Biochemist: The target is bacterial holo-[acyl-carrier-protein] synthase, and the site mixes charged and greasy helix side chains with a glycine-rich loop. How does a nanobody cover that surface without stranding polar groups?

The target sequence: MNFIGHGIDLVACERIRVILEKEGSPFEARVFTPAEIAYCRRKKDPVPHFAARFAAKEAYGKAMGVGLGASGDLLEVEVVHDEKGAPHLRLAGRAKELLEAAGGRAVLSLSHDGAFATASVIIFGA

The starting nanobody: QVQLQESGGGLVQAGGSLRLSCAASGGTSNLRFMAWFRQAPGKAREFAAGIDLILIATDYEDSVKGRFTISRDNAKNTMYLQMNSLKPEDTAVYYCAAVKNGFGVKLSRPENYSYWGKGTQVTVSS

In silico complex, binder last:
């Protein structure tokens, strides 16, 4: 198992809350897939869950080491849940192409507590 | 096709102020970052200030912090740079730059930007 990269991102929940209150659905649609929005909106307080998903997308890009000019869309990095409720990344488009070209597999961990949400992405090769 | 037009440059004495404008047109709905870069004669293009249009967050190069303020009027698709307490070392051509969606990226890297204005000259005399 070859280590390829690691990315971490920390997101202030209040920043996400202000943006959601000010921008609403246009912001959600630019950043999150319909499934991610539905998941977050089922929660009593959706903000930490949106913040964690934003952090996951940023952490993926950091782990892959891509710049803005070569990167894909935020919508191409999706947080999904398995049957046990554990979070995983599902990739599409350019984000998927980058991972496949590296021969990599991405592992995701999320957490939120109080004012912050965070995500860690580690990329391993075969 | 995004087009950027700078204005507001000119000659000013040290300690003075200028306000630069960058009007954006053509396909601007999915811009993620906008920034000001500057280039003094014989030097590389350097980051001065930038804004993340998704998170509504700003960043500044250390030498301009506290003196320069970046802002955006979304209704007019215009970014501004208020430049106070100008110094002779601020003399440069100032370029507006923009880039569409991306993940895991840094505002300060000129290679991350896809769209560039023609520049506006700022000259600060002692």
């Amino acid at each position: 198992m070859n280590f390829i990269g690691h990315g971490i991102d920390l997101v202030a929940c209040e920043r996400i809350r202000v943006i959601l209150e000010k921008e609403g659905s246009p912001f959600e649609a630019r950043v999150f897939t319909p499934a991610e929005i539905a998941y977050c909106r089922r929660k009593k307080d959706p903000v930490p869950h949106f913040a964690a998903r934003f952090a996951a997308k940023e952490a993926y890009g950091k782990a892959m080491g891509v710049g803005l000019g070569a990167s894909g869309d935020l919508l191409e990095v999706e947080v999904v849940h398995d049957e046990k409720g554990a979070p995983h990344l599902r990739l599409a488009g350019r984000a998927k192409e980058l991972l496949e070209a590296a021969g990599g597999r991405a592992v995701l961990s999320l957490s939120h507590d109080g004012a912050f949400a965070t995500a860690s992405v580690i990329i391993f090769g075969a | 096709q995004v087009q950027l037009q700078e204005s507001g440059g000119g000659l000013v004495q040290a300690g003075g102020s200028l306000r630069l404008s960058c009007a954006a047109s053509g396909g601007t709905s999915n811009l993620r970052f906008m920034a000001w870069f500057r280039q003094a004669p014989g030097k590389a293009r350097e980051f001065a200030a930038g804004i993340d249009l998704i998170l509504i967050a700003t960043d500044y190069e250390d030498s301009v912090k506290g003196r320069f303020t970046i802002s955006r009027d979304n209704a007019k698709n215009t970014m501004y740079l208020q430049m106070n307490s100008l110094k002779p070392e601020d003399t440069a051509v100032y370029y507006c730059a923009a880039v569409k969606n991306g993940f895991g990226v840094k505002l300060s890297r000129p290679e991350n930007y896809s769209y560039w204005g023609k520049g506006t000259q700022v000259t600060v005399s002692s």

Structural biologist: Every structure and effect on binding here is computed, not measured. Numbering runs sequentially along each chain, without an antibody scheme.

Biochemist: The first step makes R32T and V105L in the binder.

Structural biologist: Arg32, in CDR1, forms a salt bridge with target Glu58; Val105, in CDR3, grazes target Ser71. The variant is a far poorer predicted binder, with no reliable pose. Threonine cannot keep that bridge, a plausible cause.

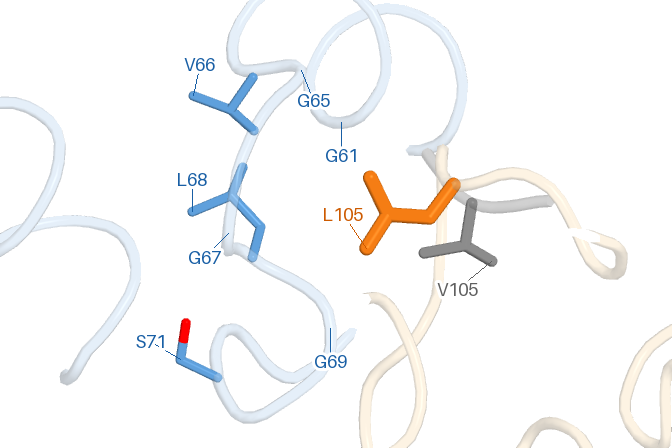
V105L near target Gly67, Leu68 and Ser71, with the old side chain gray, the new one orange and target residues blue. Each close-up shows one of several predicted models, with close polar atoms joined by dashes; the text goes by what most predictions agree on, which may be fewer bonds.

Biochemist: What about L55D with N112E?

Structural biologist: Leu55, in CDR2, rests against target Arg15, Ile19 and Phe54, while Asn112, in CDR3, brushes target Leu68. The calculation disfavors the pair. Glu112 hydrogen-bonds to Leu68's backbone, but Asp55 keeps only Phe54, so this greasy patch probably suits a carboxylate poorly.

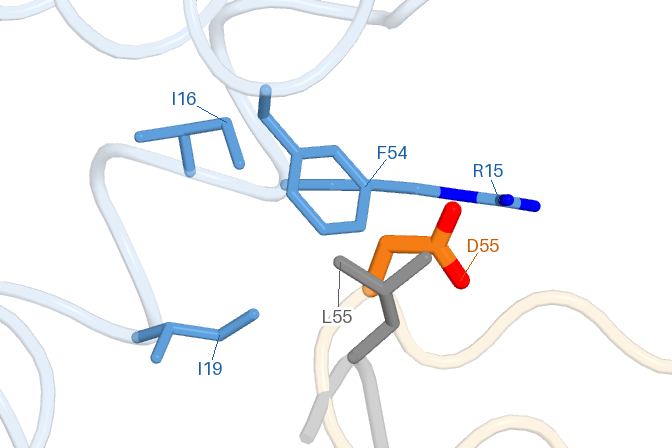
L55D beside target Arg15, Ile19 and Phe54.

Biochemist: And N30F with R32N?

Structural biologist: Binder Asn30 lightly touches the target's Arg30, and Arg32 holds Glu58. This is strongly disfavored, and no dependable complex emerges. Asparagine presumably lacks the reach and charge for Glu58.

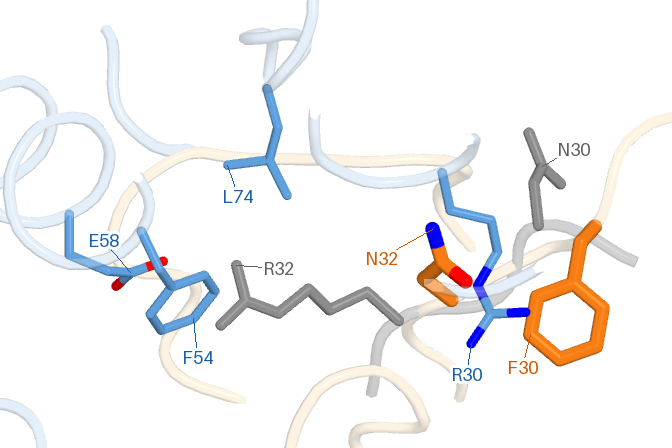
R32N and N30F near target Arg30 and Glu58.

Biochemist: Suppose we combine R32F and N112M.

Structural biologist: Those replace the Glu58 partner and a faint contact with target Leu68. The result is a much poorer predicted binder whose placement is uncertain. Phenylalanine offers bulk but no countercharge.

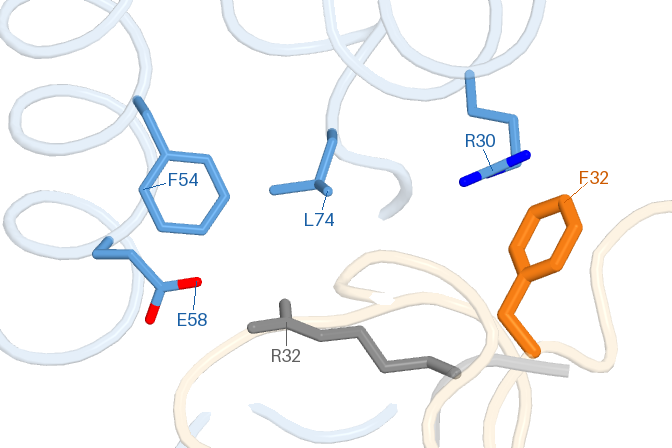
R32F near target Phe54 and Glu58.

Biochemist: How do S29V and F103K fare?

Structural biologist: Ser29 skims target Arg30. Phe103, in CDR3, nestles among target Tyr60, Gly61, Val66, Gly72, Val77 and Ala95. The calculation heavily disfavors the variant and settles on no pose. Burying lysine in that largely nonpolar pocket is likely costly.

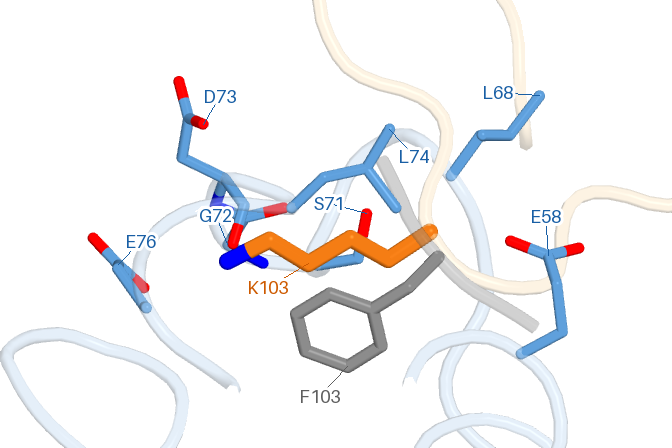
F103K overlaid on the earlier pose, near target Leu68, Gly72 and Glu76.

Biochemist: And F103K alongside L55V?

Structural biologist: Leu55 covers the target's Ile19 patch and Phe103 fills the pocket. This is a far poorer predicted binder too, without a trustworthy pose. The shared lysine is the likelier cause.

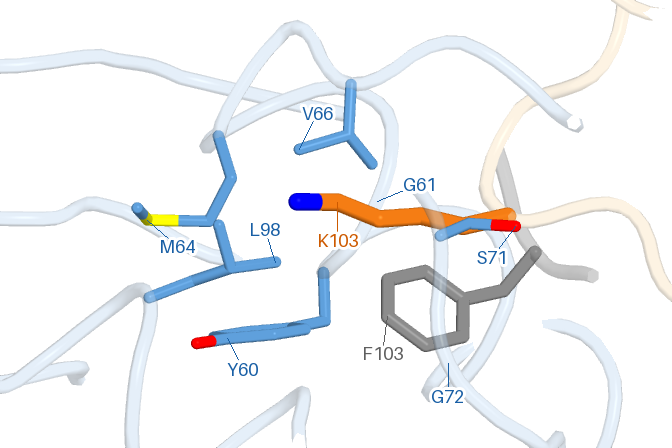
F103K overlaid on the earlier pose, near target Tyr60, Gly61 and Val66.

Biochemist: Next come L31E and R32Y.

Structural biologist: Leu31's backbone hydrogen-bonds to target Arg30, next to the Arg32–Glu58 bridge. The pair is sharply disfavored, leaving the binding mode unresolved. Tyrosine can donate a hydrogen bond, but apparently cannot stand in for a charge.

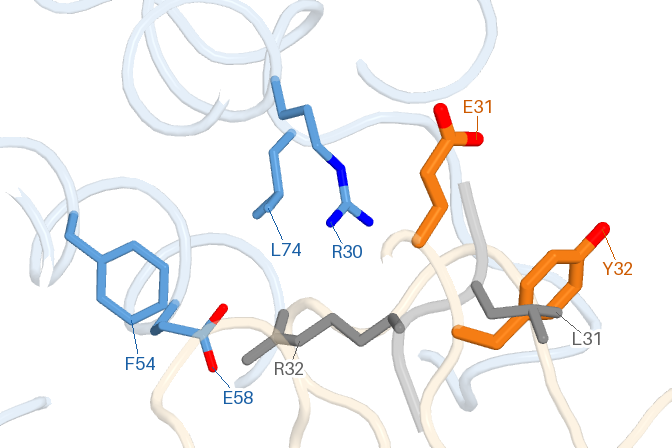
R32Y and L31E overlaid on the earlier pose, near target Arg30 and Glu58.

Biochemist: What happens with N101D and G104L in CDR3?

Structural biologist: Asn101 packs against and hydrogen-bonds to target Asp73; Gly104 sits lightly by target Glu58 and Lys62. We get a much poorer predicted binder with no credible pose. Aspartate might repel Asp73, or leucine might not fit.

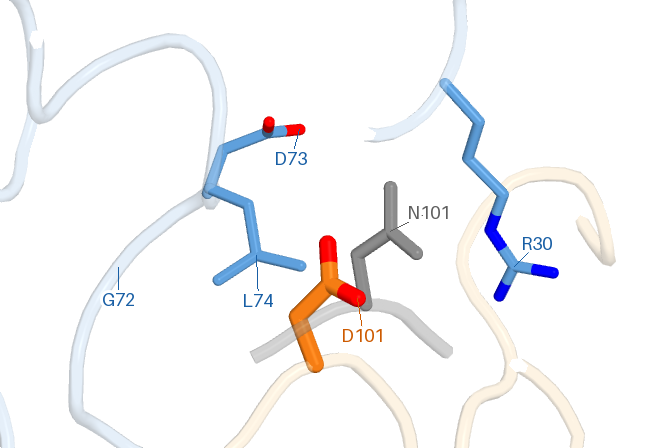
N101D beside target Asp73 and Leu74.

Biochemist: Then R32Q with G104F?

Structural biologist: Both original residues adjoin target Glu58, the arginine as its salt-bridge partner. The calculation strongly disfavors this and cannot place the nanobody reliably. Lost charge and crowding are both plausible.

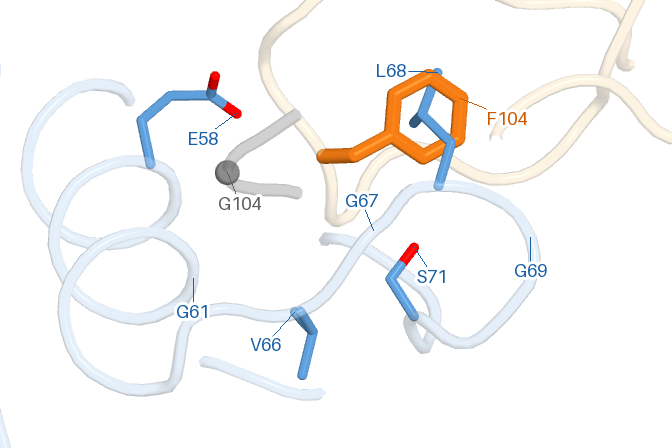
G104F overlaid on the earlier pose, near target Glu58, Gly61 and Val66.

Biochemist: Consider A57K with F103Y.

Structural biologist: Ala57, in CDR2, just reaches target Arg15, and Phe103 occupies the pocket. This is a better predicted binder and becomes the incumbent. Tyr103 stays in the pocket, hydrogen-bonding to target Glu76 and Ala95's backbone, while its own backbone bonds to target Ser71. Binder Lys57 lies against Arg15 despite their like charges, and Gly104's backbone now bonds to Glu58. A ring with a polar tip probably suits the pocket, though neither substitution is isolated.

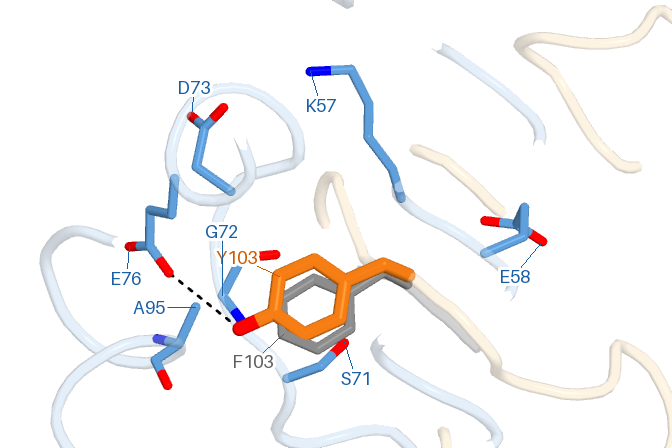
F103Y among target Lys57, Ser71, Glu76 and Ala95.

Biochemist: On that incumbent, what of I56E and G104N?

Structural biologist: Ile56, in CDR2, grazes target Arg15, Ile19 and Glu23, and Gly104 has its backbone bond to Glu58. The combination is disfavored. Glu56 forms a salt bridge with target Lys22 but approaches Glu23, Asn104 makes no lasting contact, and the pose shifts. Losing the backbone bond may outweigh the new bridge.

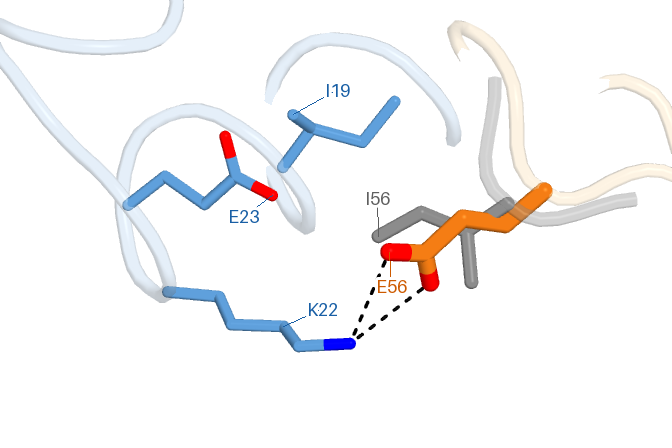
I56E near target Ile19, Lys22 and Glu23.

Biochemist: And G104N with N112S?

Structural biologist: Gly104 bonds to Glu58, and Asn112 brushes target Leu68 and Gly69. Together they give a poorer predicted binder. Ser112 loses steady contact, and Asn104 only skims target Lys62, Gly65 and Val66. Tyr103 also loses target Gly72 and Asp73, suggesting a disturbed CDR3.

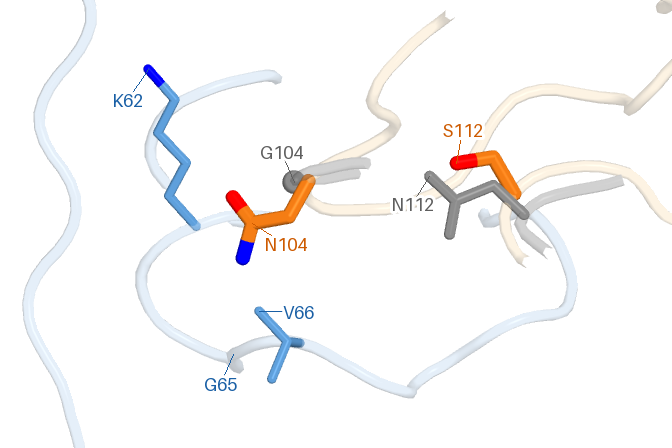
G104N and N112S, with the old binder overlaid on the new pose, near target Lys62, Gly65 and Val66.

Biochemist: What if G102A accompanies G104N?

Structural biologist: Gly102 lightly meets target Glu58, Ser71, Gly72 and Leu74, and Gly104 supplies the backbone bond. The calculation disfavors this pairing. Ala102 merely grazes target Gly67, and Asn104 target Lys62. Every asparagine variant at 104 loses the Glu58 bond, so that approach may require glycine.

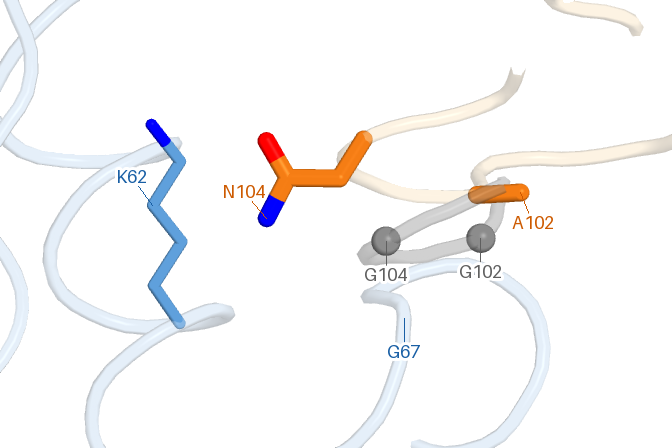
G104N and G102A, with the old binder overlaid on the new pose, near target Lys62 and Gly67.

Biochemist: How about I54Y with I56E?

Structural biologist: Ile54, in CDR2, packs against target Phe27, Arg30, Val31 and Phe54; Ile56 is near target Ile19. The calculation finds little difference, so the incumbent stays. Tyr54 hydrogen-bonds to target Arg30 and Glu56 pairs with Lys22, but the backbones of binder Asn30 and Leu31 let go of that arginine. Gains and losses perhaps cancel.

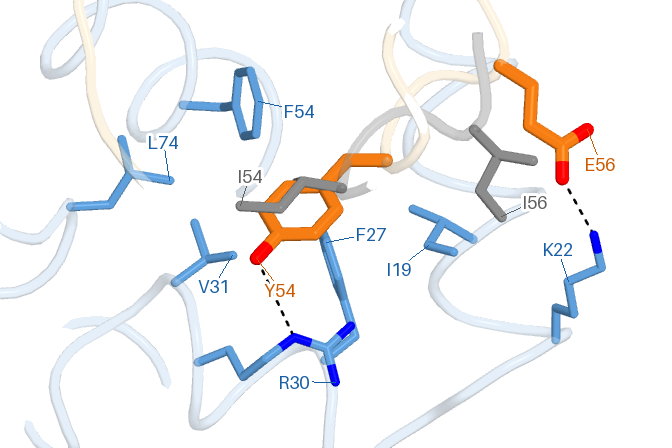
I54Y and I56E near target Lys22, Phe27, Arg30 and Val31.

Biochemist: Take K57R with Y103S.

Structural biologist: Binder Lys57 leans on target Arg15, while Tyr103 fills the pocket and bonds to Glu76. The variant is a poorer predicted binder. Arg57 behaves much like the lysine. Ser103 bonds to the backbone of target Lys57 but gives up Glu76 and most of the packing, so the missing ring is the likely cause.

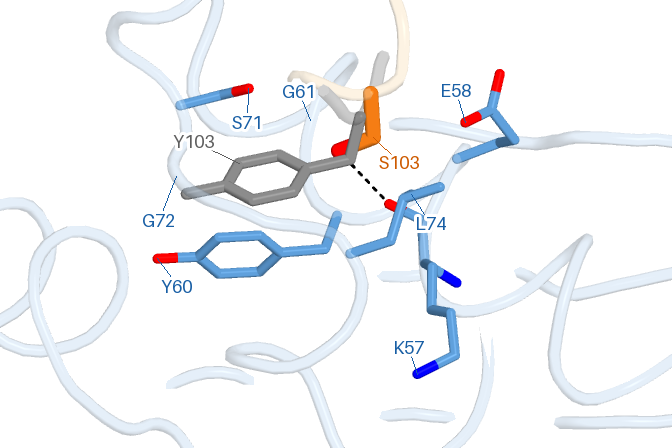
Y103S near target Lys57, Glu58 and Ser71.

Biochemist: And I54Y combined with G102A?

Structural biologist: Ile54 sits on the target's Phe27 patch, and Gly102 has only glancing contacts around target Ser71. The calculation favors this pair, making it the incumbent. Tyr54 packs against target Phe27, Val31, Phe54 and Leu74, Ala102 meets target Gly69, and Arg32 gains Phe54. Fuller nonpolar packing may outweigh the backbone bonds lost to target Arg30. Both substitutions have appeared before without a gain, so their partners seem to matter.

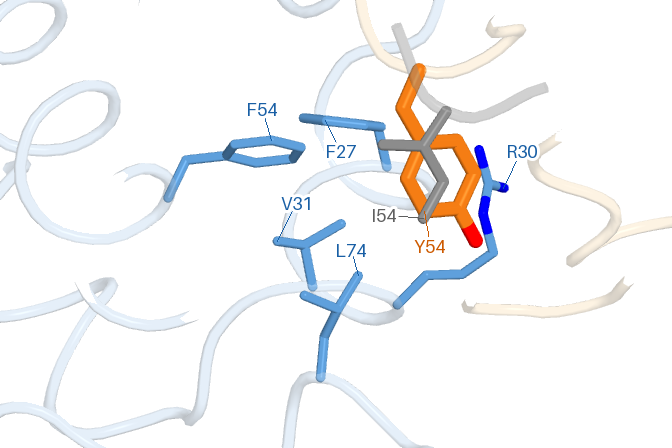
I54Y among target Phe27, Val31, Phe54 and Leu74.

Biochemist: From there, what do R32D and G104S do?

Structural biologist: Arg32 lies on target Phe54 and pairs with Glu58, which Gly104's backbone also binds. This is a far poorer predicted binder, with no convincing pose. Aspartate probably turns attraction to Glu58 into repulsion, and serine may add crowding.

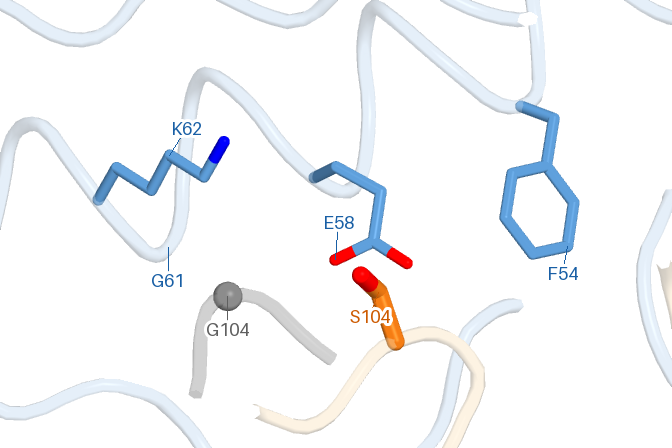
G104S overlaid on the earlier pose, near target Glu58, Gly61 and Lys62.

Biochemist: What about N30R with I56E?

Structural biologist: Asn30 only brushes target Arg30; Ile56 touches target Ile19, with its backbone bonded to Arg15. The pair is favored and becomes the incumbent. Binder Arg30 packs against its target namesake and forms a salt bridge with target Asp73. Glu56 keeps the backbone bond and pairs with Lys22, while Asn101 gains bonds to the backbones of target Arg30 and Leu74. Charge matching probably helps, but Glu56 brought no gain in earlier combinations, so it cannot take the credit alone.

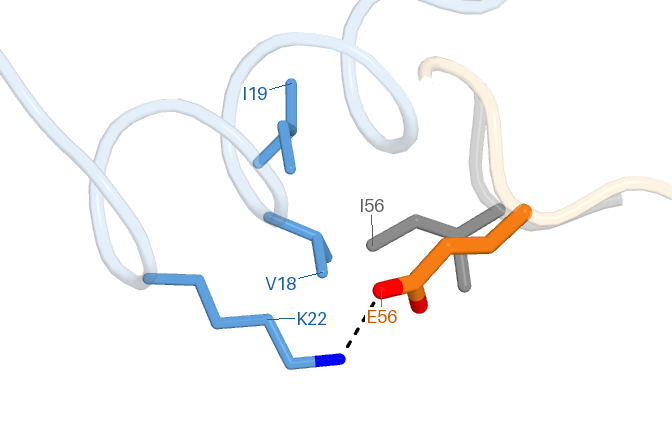
I56E near target Val18, Ile19 and Lys22.

Biochemist: Which design is best overall?

Structural biologist: That one, carrying N30R, I54Y, I56E, A57K, G102A and F103Y. It is a far better predicted binder than the start, and its interface is modelled with confidence.

Its sequence: QVQLQESGGGLVQAGGSLRLSCAASGGTSRLRFMAWFRQAPGKAREFAAGIDLYLEKTDYEDSVKGRFTISRDNAKNTMYLQMNSLKPEDTAVYYCAAVKNAYGVKLSRPENYSYWGKGTQVTVSS

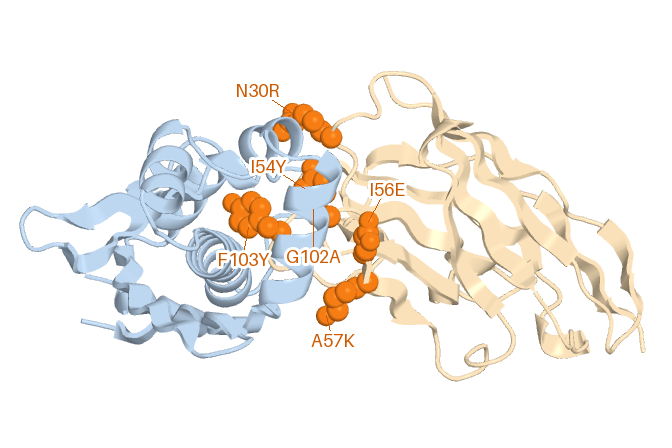
The final complex, target pale blue and binder pale orange, with side chains that differ from the start as orange spheres.

Biochemist: So what does this target want?

Structural biologist: The predictions favor arginine at binder position 32 against target Glu58, and an aromatic ring at 103, with tyrosine reaching target Glu76. They favor glycine at 104 for its close backbone approach, and Asn101 beside target Asp73. Tyr54 and Leu55 cover the greasy helix faces, and small Ala102 meets the glycine-rich loop. Around that core, binder Arg30 and Glu56 complement target Asp73 and Lys22.

Avoid replacing Arg32, enlarging Gly104, putting lysine or serine at 103, or placing an acid at 55 or 101. Since every substitution comes with a partner, these preferences are inferences, firmest where the pattern recurs.